# A minibinder against a cyclic phosphodiesterase-like protein

The target was a cyclic phosphodiesterase-like protein from Entotheonella, and the sequence used may be one domain of it. The site consisted largely of loops, together with several strand residues and a short stretch of helix. The binder was a 64-residue miniprotein with two helices and a C-terminal tail.

Target sequence: MKYFFWLLPIEAQRAYYQNLIDQFARTYSGPVFVPHITVYSGTFASDLSPERILAQATSHLSPYTLQVDRLRYTELLTKSFFVQLHPSHLLQNFSETLRAQALPPANYQLDPHLSLLYQHLPEADKQHLAISIQLHGPHITFDEISVITSPIPTRSPGDVAQWQEVYRQKLSTLS

Starting binder: NLTNSELFMILEKDFLELMAKLKKSGIINEEQVKEFKKAFRAIARIVFTELAKLQGNKPEPDDP

Predicted starting complex, target first:
């Protein structure tokens, strides 16, 4: 079973970036989706649940705070227009504990980014967006894990509608 | 031009179909199916780990 392990921003930042995603979906005829970063994506044995995967990855997870770099874009649909975040050693370690349970344990290049749009646009339009959009501040804090599956690869904007959340877990402070 | 993840999913599907046939025919029970799944996962981990090394440990394509 293929799973995407996402981190979701804290409520206020989630609402801010959700508003941008909703605006871009309307303006550019793209999909609406939840603001997230992907920690790991891979294939797991079909009898290994997301809950067990997360329990084995760590006994206790705390919220993650990542530093914002800039707005960026590429020609890839899955990296169309996004908030680039700086690398995090803690996040890399979490990604590696998920990889250790994957079958195969496929290498995943962790590149923390929060997508705002999944749509093909001319480069000039993306350049204009990059200088006009206000970010919510220098950091994003993530306090919730969402595990997603899809029956198909994401090859068009419409395929985002096939994404299905199969597990959700709030991050807690160490006690 | 299948990825290792696609190859695993094909292999797991065939394995689970075999387990279902053996269980339906009464040859194995549910507890034996669980033990065979453990063995399957252990073997698959060894095989695909070695296969990835032979392929140069290249990352799979990016996903959203």
């Amino acid at each position: 079973m293929k799973y995407f392990f996402w981190l979701l921003p804290i409520e206020a930042q989630r609402a801010y970036y959700q508003n941008l995603i909703d605006q871009f979906a309307r303006t550019y005829s793209g999909p609406v989706f939840v603001p997230h970063i992907t920690v790991y994506s891979g294939t797991f044995a079909s009898d290994l649940s997301p809950e067990r995967i997360l329990a084995q990855a760590t006994s206790h997870l705390s919220p993650y705070t990542l530093q914002v770099d800039r707005l960026r874009y590429t020609e890839l649909l899955t990296k169309s227009f996004f908030v680039q975040l700086h690398p995090s050693h803690l996040l890399q370690n979490f990604s590696e504990t998920l990889r250790a349970q994957a079958l195969p344990p496929a290498n995943y290049q962790l590149d923390p980014h929060l997508s705002l749009l999944y749509q093909h646009l001319p480069e000039a339009d993306k350049q204009h967006l990059a200088i006009s959009i206000q970010l919510h501040g220098p950091h994003i804090t993530f306090d919730e894990i969402s595990v997603i599956t899809s029956p198909i690869p994401t090859r068009s904007p419409g395929d985002v509608a096939q994404w299905q959340e199969v597990y959700r877990q709030k991050l807690s402070t160490l006690s | 031009n299948l990825t290792n993840s696609e190859l695993f999913m094909i292999l797991e599907k065939d394995f689970l179909e075999l387990m279902a046939k053996l269980k339906k025919s009464g040859i194995i029970n549910e507890e034996q199916v669980k033990e065979f799944k453990k063995a399957f996962r252990a073997i698959a981990r060894i095989v695909f780990t070695e296969l990835a090394k032979l392929q140069g440990n290249k990352p799979e394509p990016d996903d959203p």

All structures and binding outcomes described here were computed, and none was measured. Each variant was built on and compared with the best design so far, called the incumbent.

## The helices against the target surface

The first variant carried S5D, in helix 1, where the binder's Ser5 only grazed target Thr43 and Pro104. With this change, binding was predicted to be comparable, and the incumbent stayed. The aspartate lay against Thr43 and formed a hydrogen bond with it, while binder Pro59 lost touch with target Asn107. A hydrogen bond at an exposed edge may gain little over those it replaces with water.

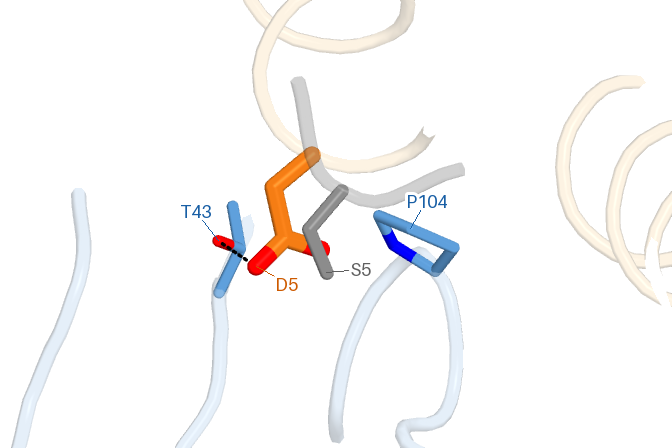
The S5D change beside target Thr43 and Pro104, with the old side chain in gray, the new one in orange and target residues in blue. Dashes in these pictures mark polar contacts in a single prediction; the text goes by what most predictions agree on, which may be fewer bonds.

In helix 2, R45G removed an arginine that lay against target Leu103 and hydrogen-bonded to the backbone of Ala102. As modeled, the change impaired binding, and it was dropped. Glycine made no such bond and scarcely reached Leu103. Arginine probably served twice over, with a nonpolar stem for the leucine and a polar tip for the backbone. Glycine also tends to destabilize helices.

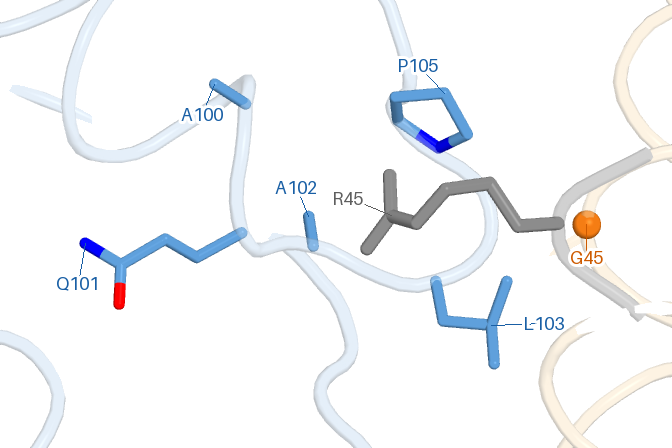
The R45G change beside the target segment from Ala100 to Leu103, with Pro105.

F8W enlarged a helix 1 ring that nestled among target Thr43, Ala45, Leu103 and Pro104. The binder's predicted hold was essentially unchanged, so phenylalanine remained. Tryptophan gave up Thr43, which binder Ser5 now contacted, but kept the other partners and added a hydrogen bond to the Leu103 backbone. The patch apparently had room for a larger aromatic without rewarding it.

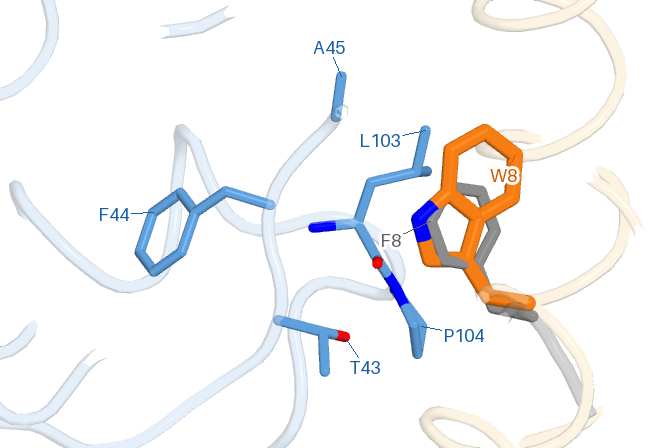
The F8W change among target Thr43, Phe44, Ala45, Leu103 and Pro104.

## The tip of the tail and the basic face of helix 2

K37Y and P64I came together. The binder's Lys37, in helix 2, had only brushed target Asp47. Its terminal Pro64 had rested against target Thr78, Tyr118, Thr154 and Trp163, with a backbone hydrogen bond to Thr38. The computed verdict was a probable gain in affinity, and this variant became the incumbent.

Tyr37 lay against Asp47 and hydrogen-bonded to the target backbone at Ser46 and Asp47. Ile64 exchanged Tyr118 for target Phe4 and Trp6 and added a backbone hydrogen bond to His36. The tyrosine's reach and the isoleucine's fit among aromatic rings were both plausible benefits, but their shares could not be separated.

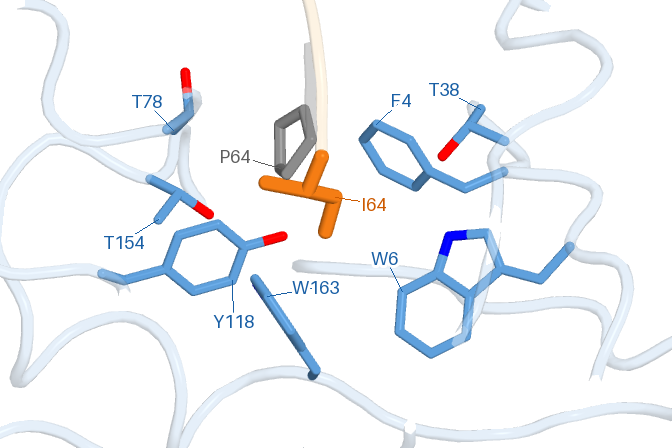
The P64I change among target Phe4, Trp6, Thr38, Thr78, Tyr118, Thr154 and Trp163.

R41M was paired with I64H. The binder's Arg41 had stretched across target Ala45 and Leu103 and formed a salt bridge with Asp47, while Ile64 occupied the aromatic pocket. The variant was predicted to lose a great deal of affinity and was discarded. No reliable bound arrangement emerged, so new contacts could not be read. Removing the charge or placing a polar ring in the pocket could each have been responsible.

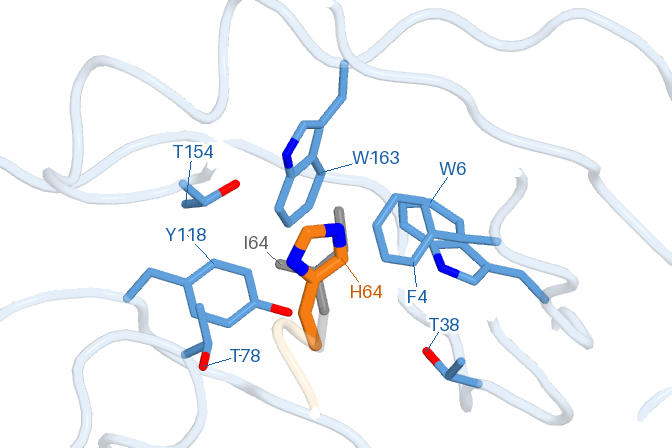
The I64H change among target Phe4, Trp6, Thr38, Thr78, Tyr118, Thr154 and Trp163.

R45Q replaced the binder arginine that, in this incumbent, touched target Leu103 and hydrogen-bonded to the backbone of both Ala100 and Ala102. Predicted binding dropped, and arginine was kept. Glutamine preserved the Leu103 contact but not the hydrogen bonds. The tail also shifted, losing the salt bridge from binder Asp62 to target Lys79. Taken with the glycine result, this suggested that the position needed a long, charged donor able to reach the backbone.

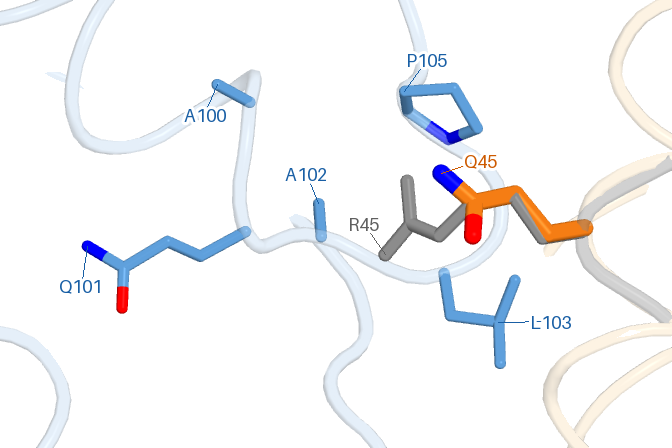
The R45Q change beside the target segment from Ala100 to Leu103, with Pro105.

I64L exchanged the binder's terminal isoleucine, seated among target Phe4, Trp6, Thr78, Thr154 and Trp163, for its isomer. Binding was expected to be comparable, and the incumbent stood. Leucine retained Phe4 and Trp163 but lost the other contacts, including the backbone hydrogen bonds. The pocket seemed to accept an aliphatic side chain without demanding an exact fit.

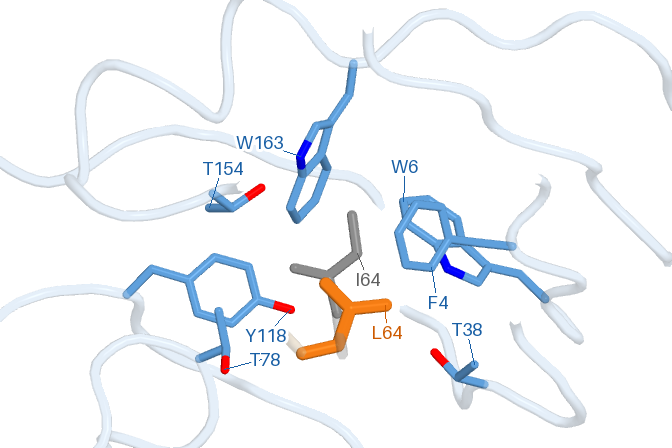
The I64L change among target Phe4, Trp6, Thr38, Thr78, Tyr118, Thr154 and Trp163.

R41K altered the binder residue that crossed target Ala45 and Leu103 and paired with Asp47. In the model this greatly enhanced binding, and the variant became the incumbent. Lysine had the same partners and the same salt bridge, while binder Asp62 lost its bridge to target Lys79. The contacts therefore did not explain the gain, although the smaller charged head may have fitted more easily.

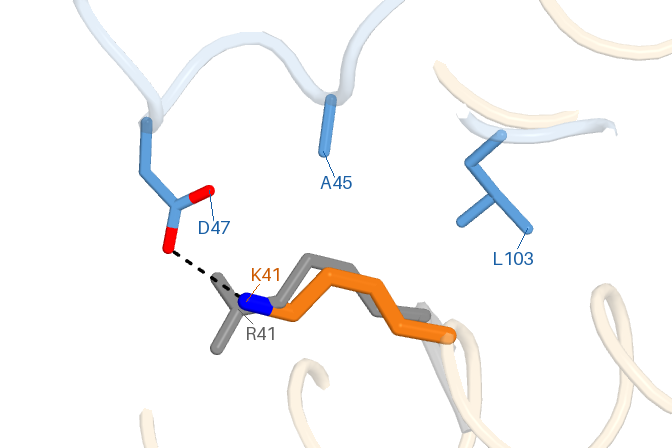
The R41K change beside target Ala45, Asp47 and Leu103.

## The acidic stretch of the tail

E60P and D63A were made together. The binder's Glu60 had lain against target Ala106 and shared a backbone-to-backbone hydrogen bond with Asn107. Its Asp63 had touched target Phe4 and formed a salt bridge with Lys2. The predicted hold loosened, and neither change was kept.

Pro60 only skimmed Asn107, while Ala63 touched Phe4 and Tyr108 of the target without the salt bridge. Proline lacks an amide hydrogen and restricts the chain, so it may have disrupted the backbone pairing, though it was not tested alone.

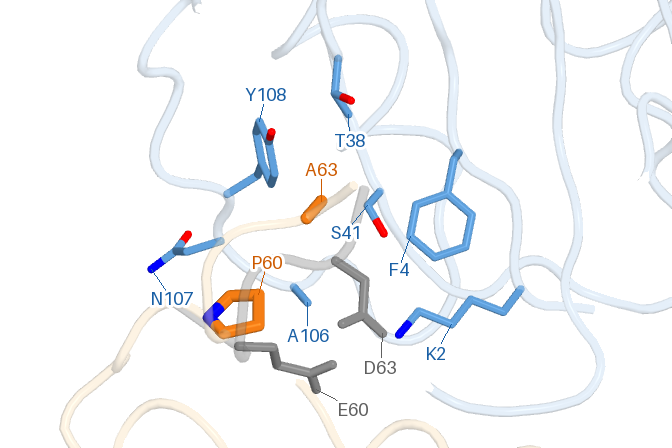
The E60P and D63A changes near target Lys2, Phe4, Thr38, Ser41, Ala106, Asn107 and Tyr108.

D63F replaced the same binder aspartate, the partner of target Lys2 and Phe4, with an aromatic ring. The calculation indicated probably no real difference in affinity, and aspartate stayed. Phenylalanine made only glancing contact with target Lys2, Thr78 and Thr154. The salt bridge thus appeared dispensable, which pointed tentatively to the proline in the preceding variant.

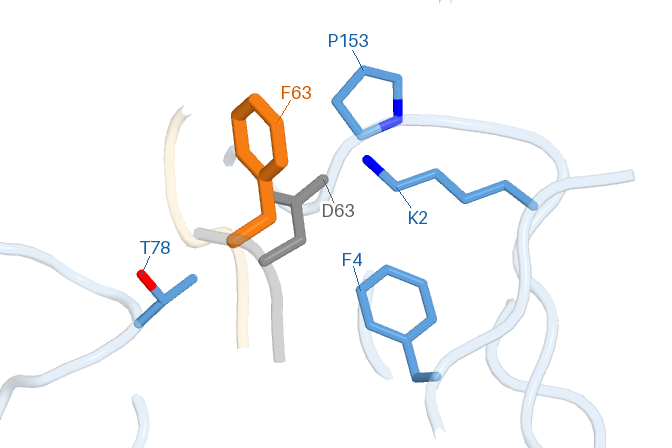
The D63F change near target Lys2, Phe4, Thr78 and Pro153.

## Around the target segment from Thr43 to Asp47

F8Y added a hydroxyl to the binder ring that sat among target Thr43, Ala45, Leu103 and Pro104. The variant was predicted to keep its affinity and did not displace the incumbent. Tyrosine retained these partners except Ala45, and binder Ala44 slipped away from Leu103. As with tryptophan, an aromatic face seemed to be enough.

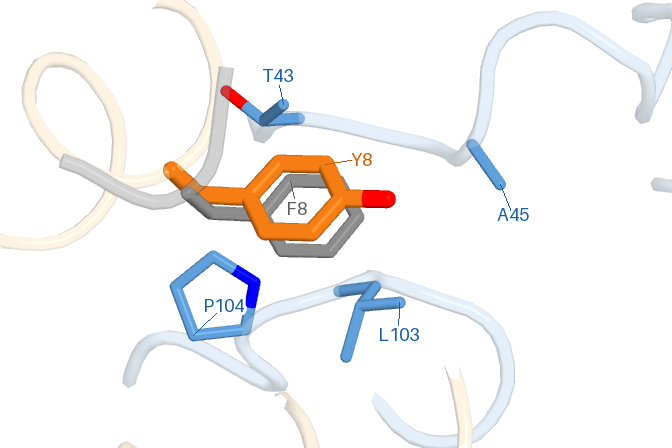
The F8Y change among target Thr43, Ala45, Leu103 and Pro104.

E12Y and R45H altered both helices. The binder's Glu12 had hydrogen-bonded to the side chain and backbone of target Ser46, while Arg45 touched Leu103 and bonded to the backbone of Ala100 and Ala102. Computed binding fell sharply, and the pair was rejected. The model could not place this binder with confidence. Histidine presumably lacked arginine's reach, but the loss of the glutamate may have mattered as well.

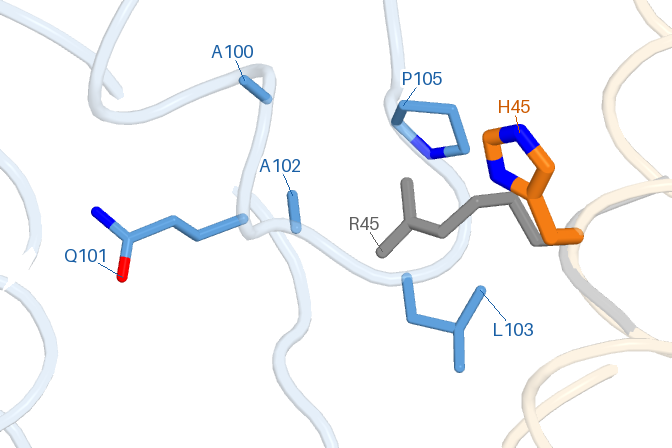
The R45H change, laid onto the earlier design's pose, beside target Ala100 to Leu103 and Pro105.

Y37K was combined with A44W in helix 2. The binder's Tyr37 had lain against target Asp47 and bonded to the Ser46 backbone, and its Ala44 had touched Leu103. Binding was predicted to be poorer, so the incumbent stayed. Lysine hardly reached Asp47 despite its complementary charge, and tryptophan made less contact with Leu103 than alanine had. Either the lost tyrosine bond or a poorly accommodated indole could have accounted for the result.

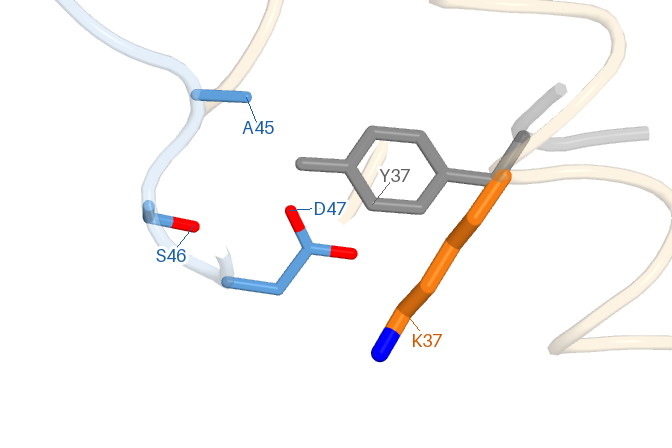
The Y37K change beside target Ala45, Ser46 and Asp47.

S5I and L16Y changed two marginal residues of helix 1. The binder's Ser5 had grazed target Thr43 and Pro104, and its Leu16 had grazed Ser46. The modeled pair severely impaired binding and was set aside.

Ile5 met target Thr43 and Ala106, while Tyr16 found no lasting partner. Meanwhile binder Phe8 lost Thr43 and Ala45, and Glu12 no longer sat snugly against Ser46. Added bulk at either position may have displaced the helix, at the expense of more central contacts.

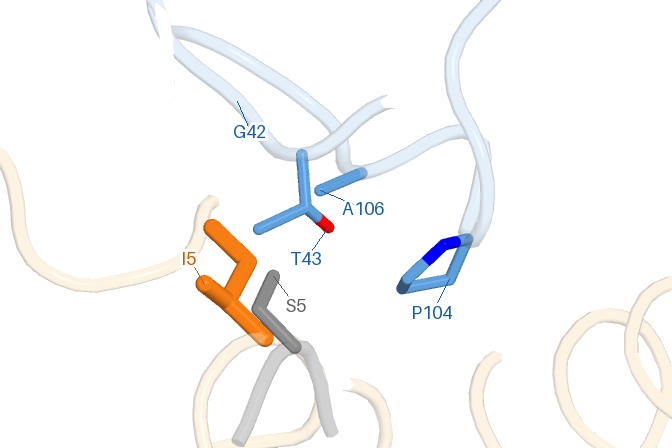
The S5I change near target Gly42, Thr43, Pro104 and Ala106.

F8Y and Y37K were then combined, replacing the binder ring at target Thr43, Ala45, Leu103 and Pro104 and the tyrosine at Ser46 and Asp47. The predicted hold loosened greatly, and the incumbent was retained. Tyr8 again lacked the Ala45 contact, and Lys37 again only brushed Asp47. Because F8Y alone had been neutral on this incumbent, the loss of Tyr37 was the likelier cause, although the changes may have compounded each other.

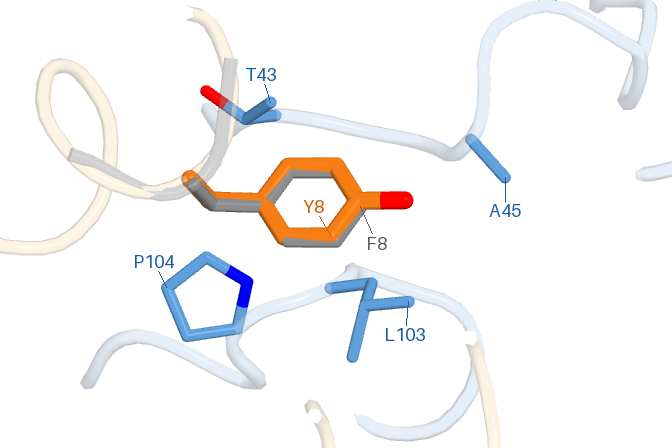
The F8Y change among target Thr43, Ala45, Leu103 and Pro104.

## Helix 2 along the target's proline-rich loop

A52L lengthened a binder residue late in helix 2 that had no consistent contact with the target. The prediction was a probable gain in affinity, and the variant became the incumbent. Leucine reached target Ala106. Elsewhere, binder Ser5 gained a hydrogen bond to Thr43, and Glu12 and Asp62 settled against target Ala45 and Lys79, respectively. A helix-compatible nonpolar side chain had apparently filled a gap at the edge of the interface.

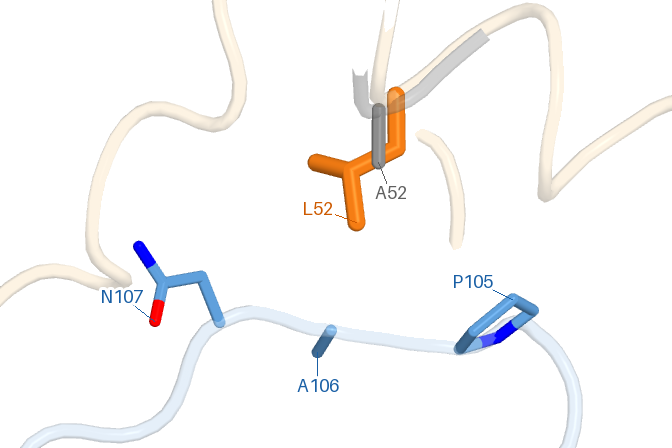
The A52L change beside target Pro105, Ala106 and Asn107.

F48W enlarged the binder ring that lay across target Pro104 and Pro105. This variant lost affinity in the model and was not kept. Tryptophan touched Pro104 alone, and binder Phe8 lost target Ala45. Aromatic rings generally stack well on proline, but the larger indole probably fitted this space less well and disturbed its neighbor.

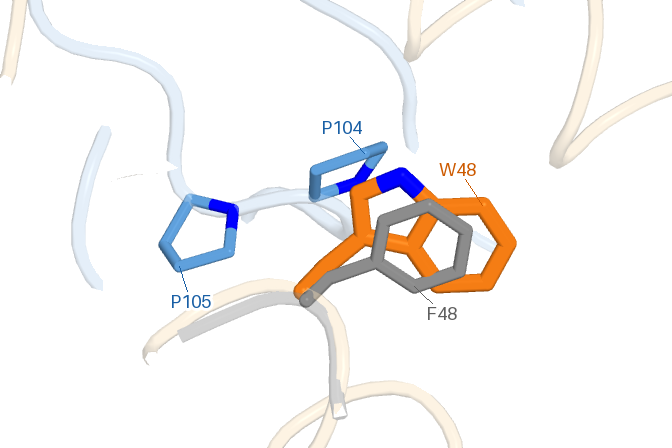
The F48W change beside target Pro104 and Pro105.

A44E put a charged side chain where the binder's small alanine met target Leu103. Predicted binding dropped steeply, and alanine was retained. No dependable model of the complex resulted. A carboxylate pressed against leucine would shed water without finding a polar partner, and its extra size may have added to the cost.

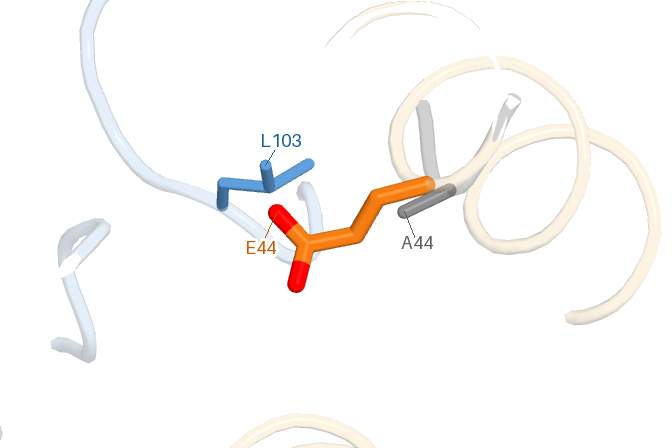
The A44E change, laid onto the earlier design's pose, beside target Leu103.

Y37F and F48V were made together. The binder's Tyr37 had touched target Asp47 and bonded to the Ser46 backbone, while Phe48 covered Pro104 and Pro105. Binding was predicted to be far poorer, and both changes were dropped.

Phe37 kept Asp47 but had no hydroxyl for the hydrogen bond, and Val48 reached only Pro104. Binder Phe8 also lost Pro104, and Ala44 lost Leu103. The missing hydroxyl and the smaller nonpolar surface were both credible causes.

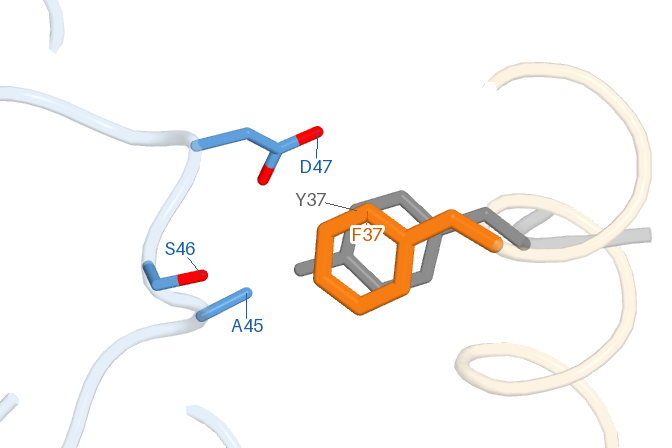
The Y37F change beside target Ala45, Ser46 and Asp47.

## What the target asked of a binder

The best design was the A52L incumbent, which also carried K37Y, R41K and P64I. It was predicted to bind far better than the starting design, with a confidently modeled interface.

Final binder: NLTNSELFMILEKDFLELMAKLKKSGIINEEQVKEFYKAFKAIARIVFTELLKLQGNKPEPDDI

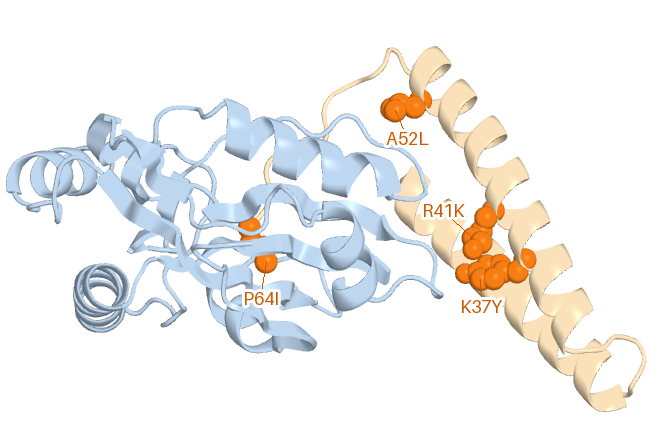
The final complex, with the target in pale blue, the binder in pale orange and side chains that differ from the start as orange spheres.

The predictions favored a close nonpolar cover for the target loop from Leu103 to Ala106. In the binder, this meant an aromatic ring at position 8, alanine at 44, phenylalanine at 48 and leucine at 52. Around that cover they favored arginine at 45 to reach the target backbone near Ala102, and lysine at 41 to pair with Asp47. Binder Tyr37 and Glu12 supplied hydrogen bonds to target Ser46, though neither was changed alone.

In the tail, the favored designs kept the backbone pairing of binder residue 60 with target Asn107 and placed isoleucine or leucine at 64, against target Phe4 and Trp163. The charge at binder position 63 seemed optional.

The predictions argued against shortening binder Arg45, putting an acidic residue at 44 or enlarging Phe48. With less certainty, because the changes came in pairs, they also argued against replacing Tyr37, placing proline at 60 or adding bulk at the margins of helix 1.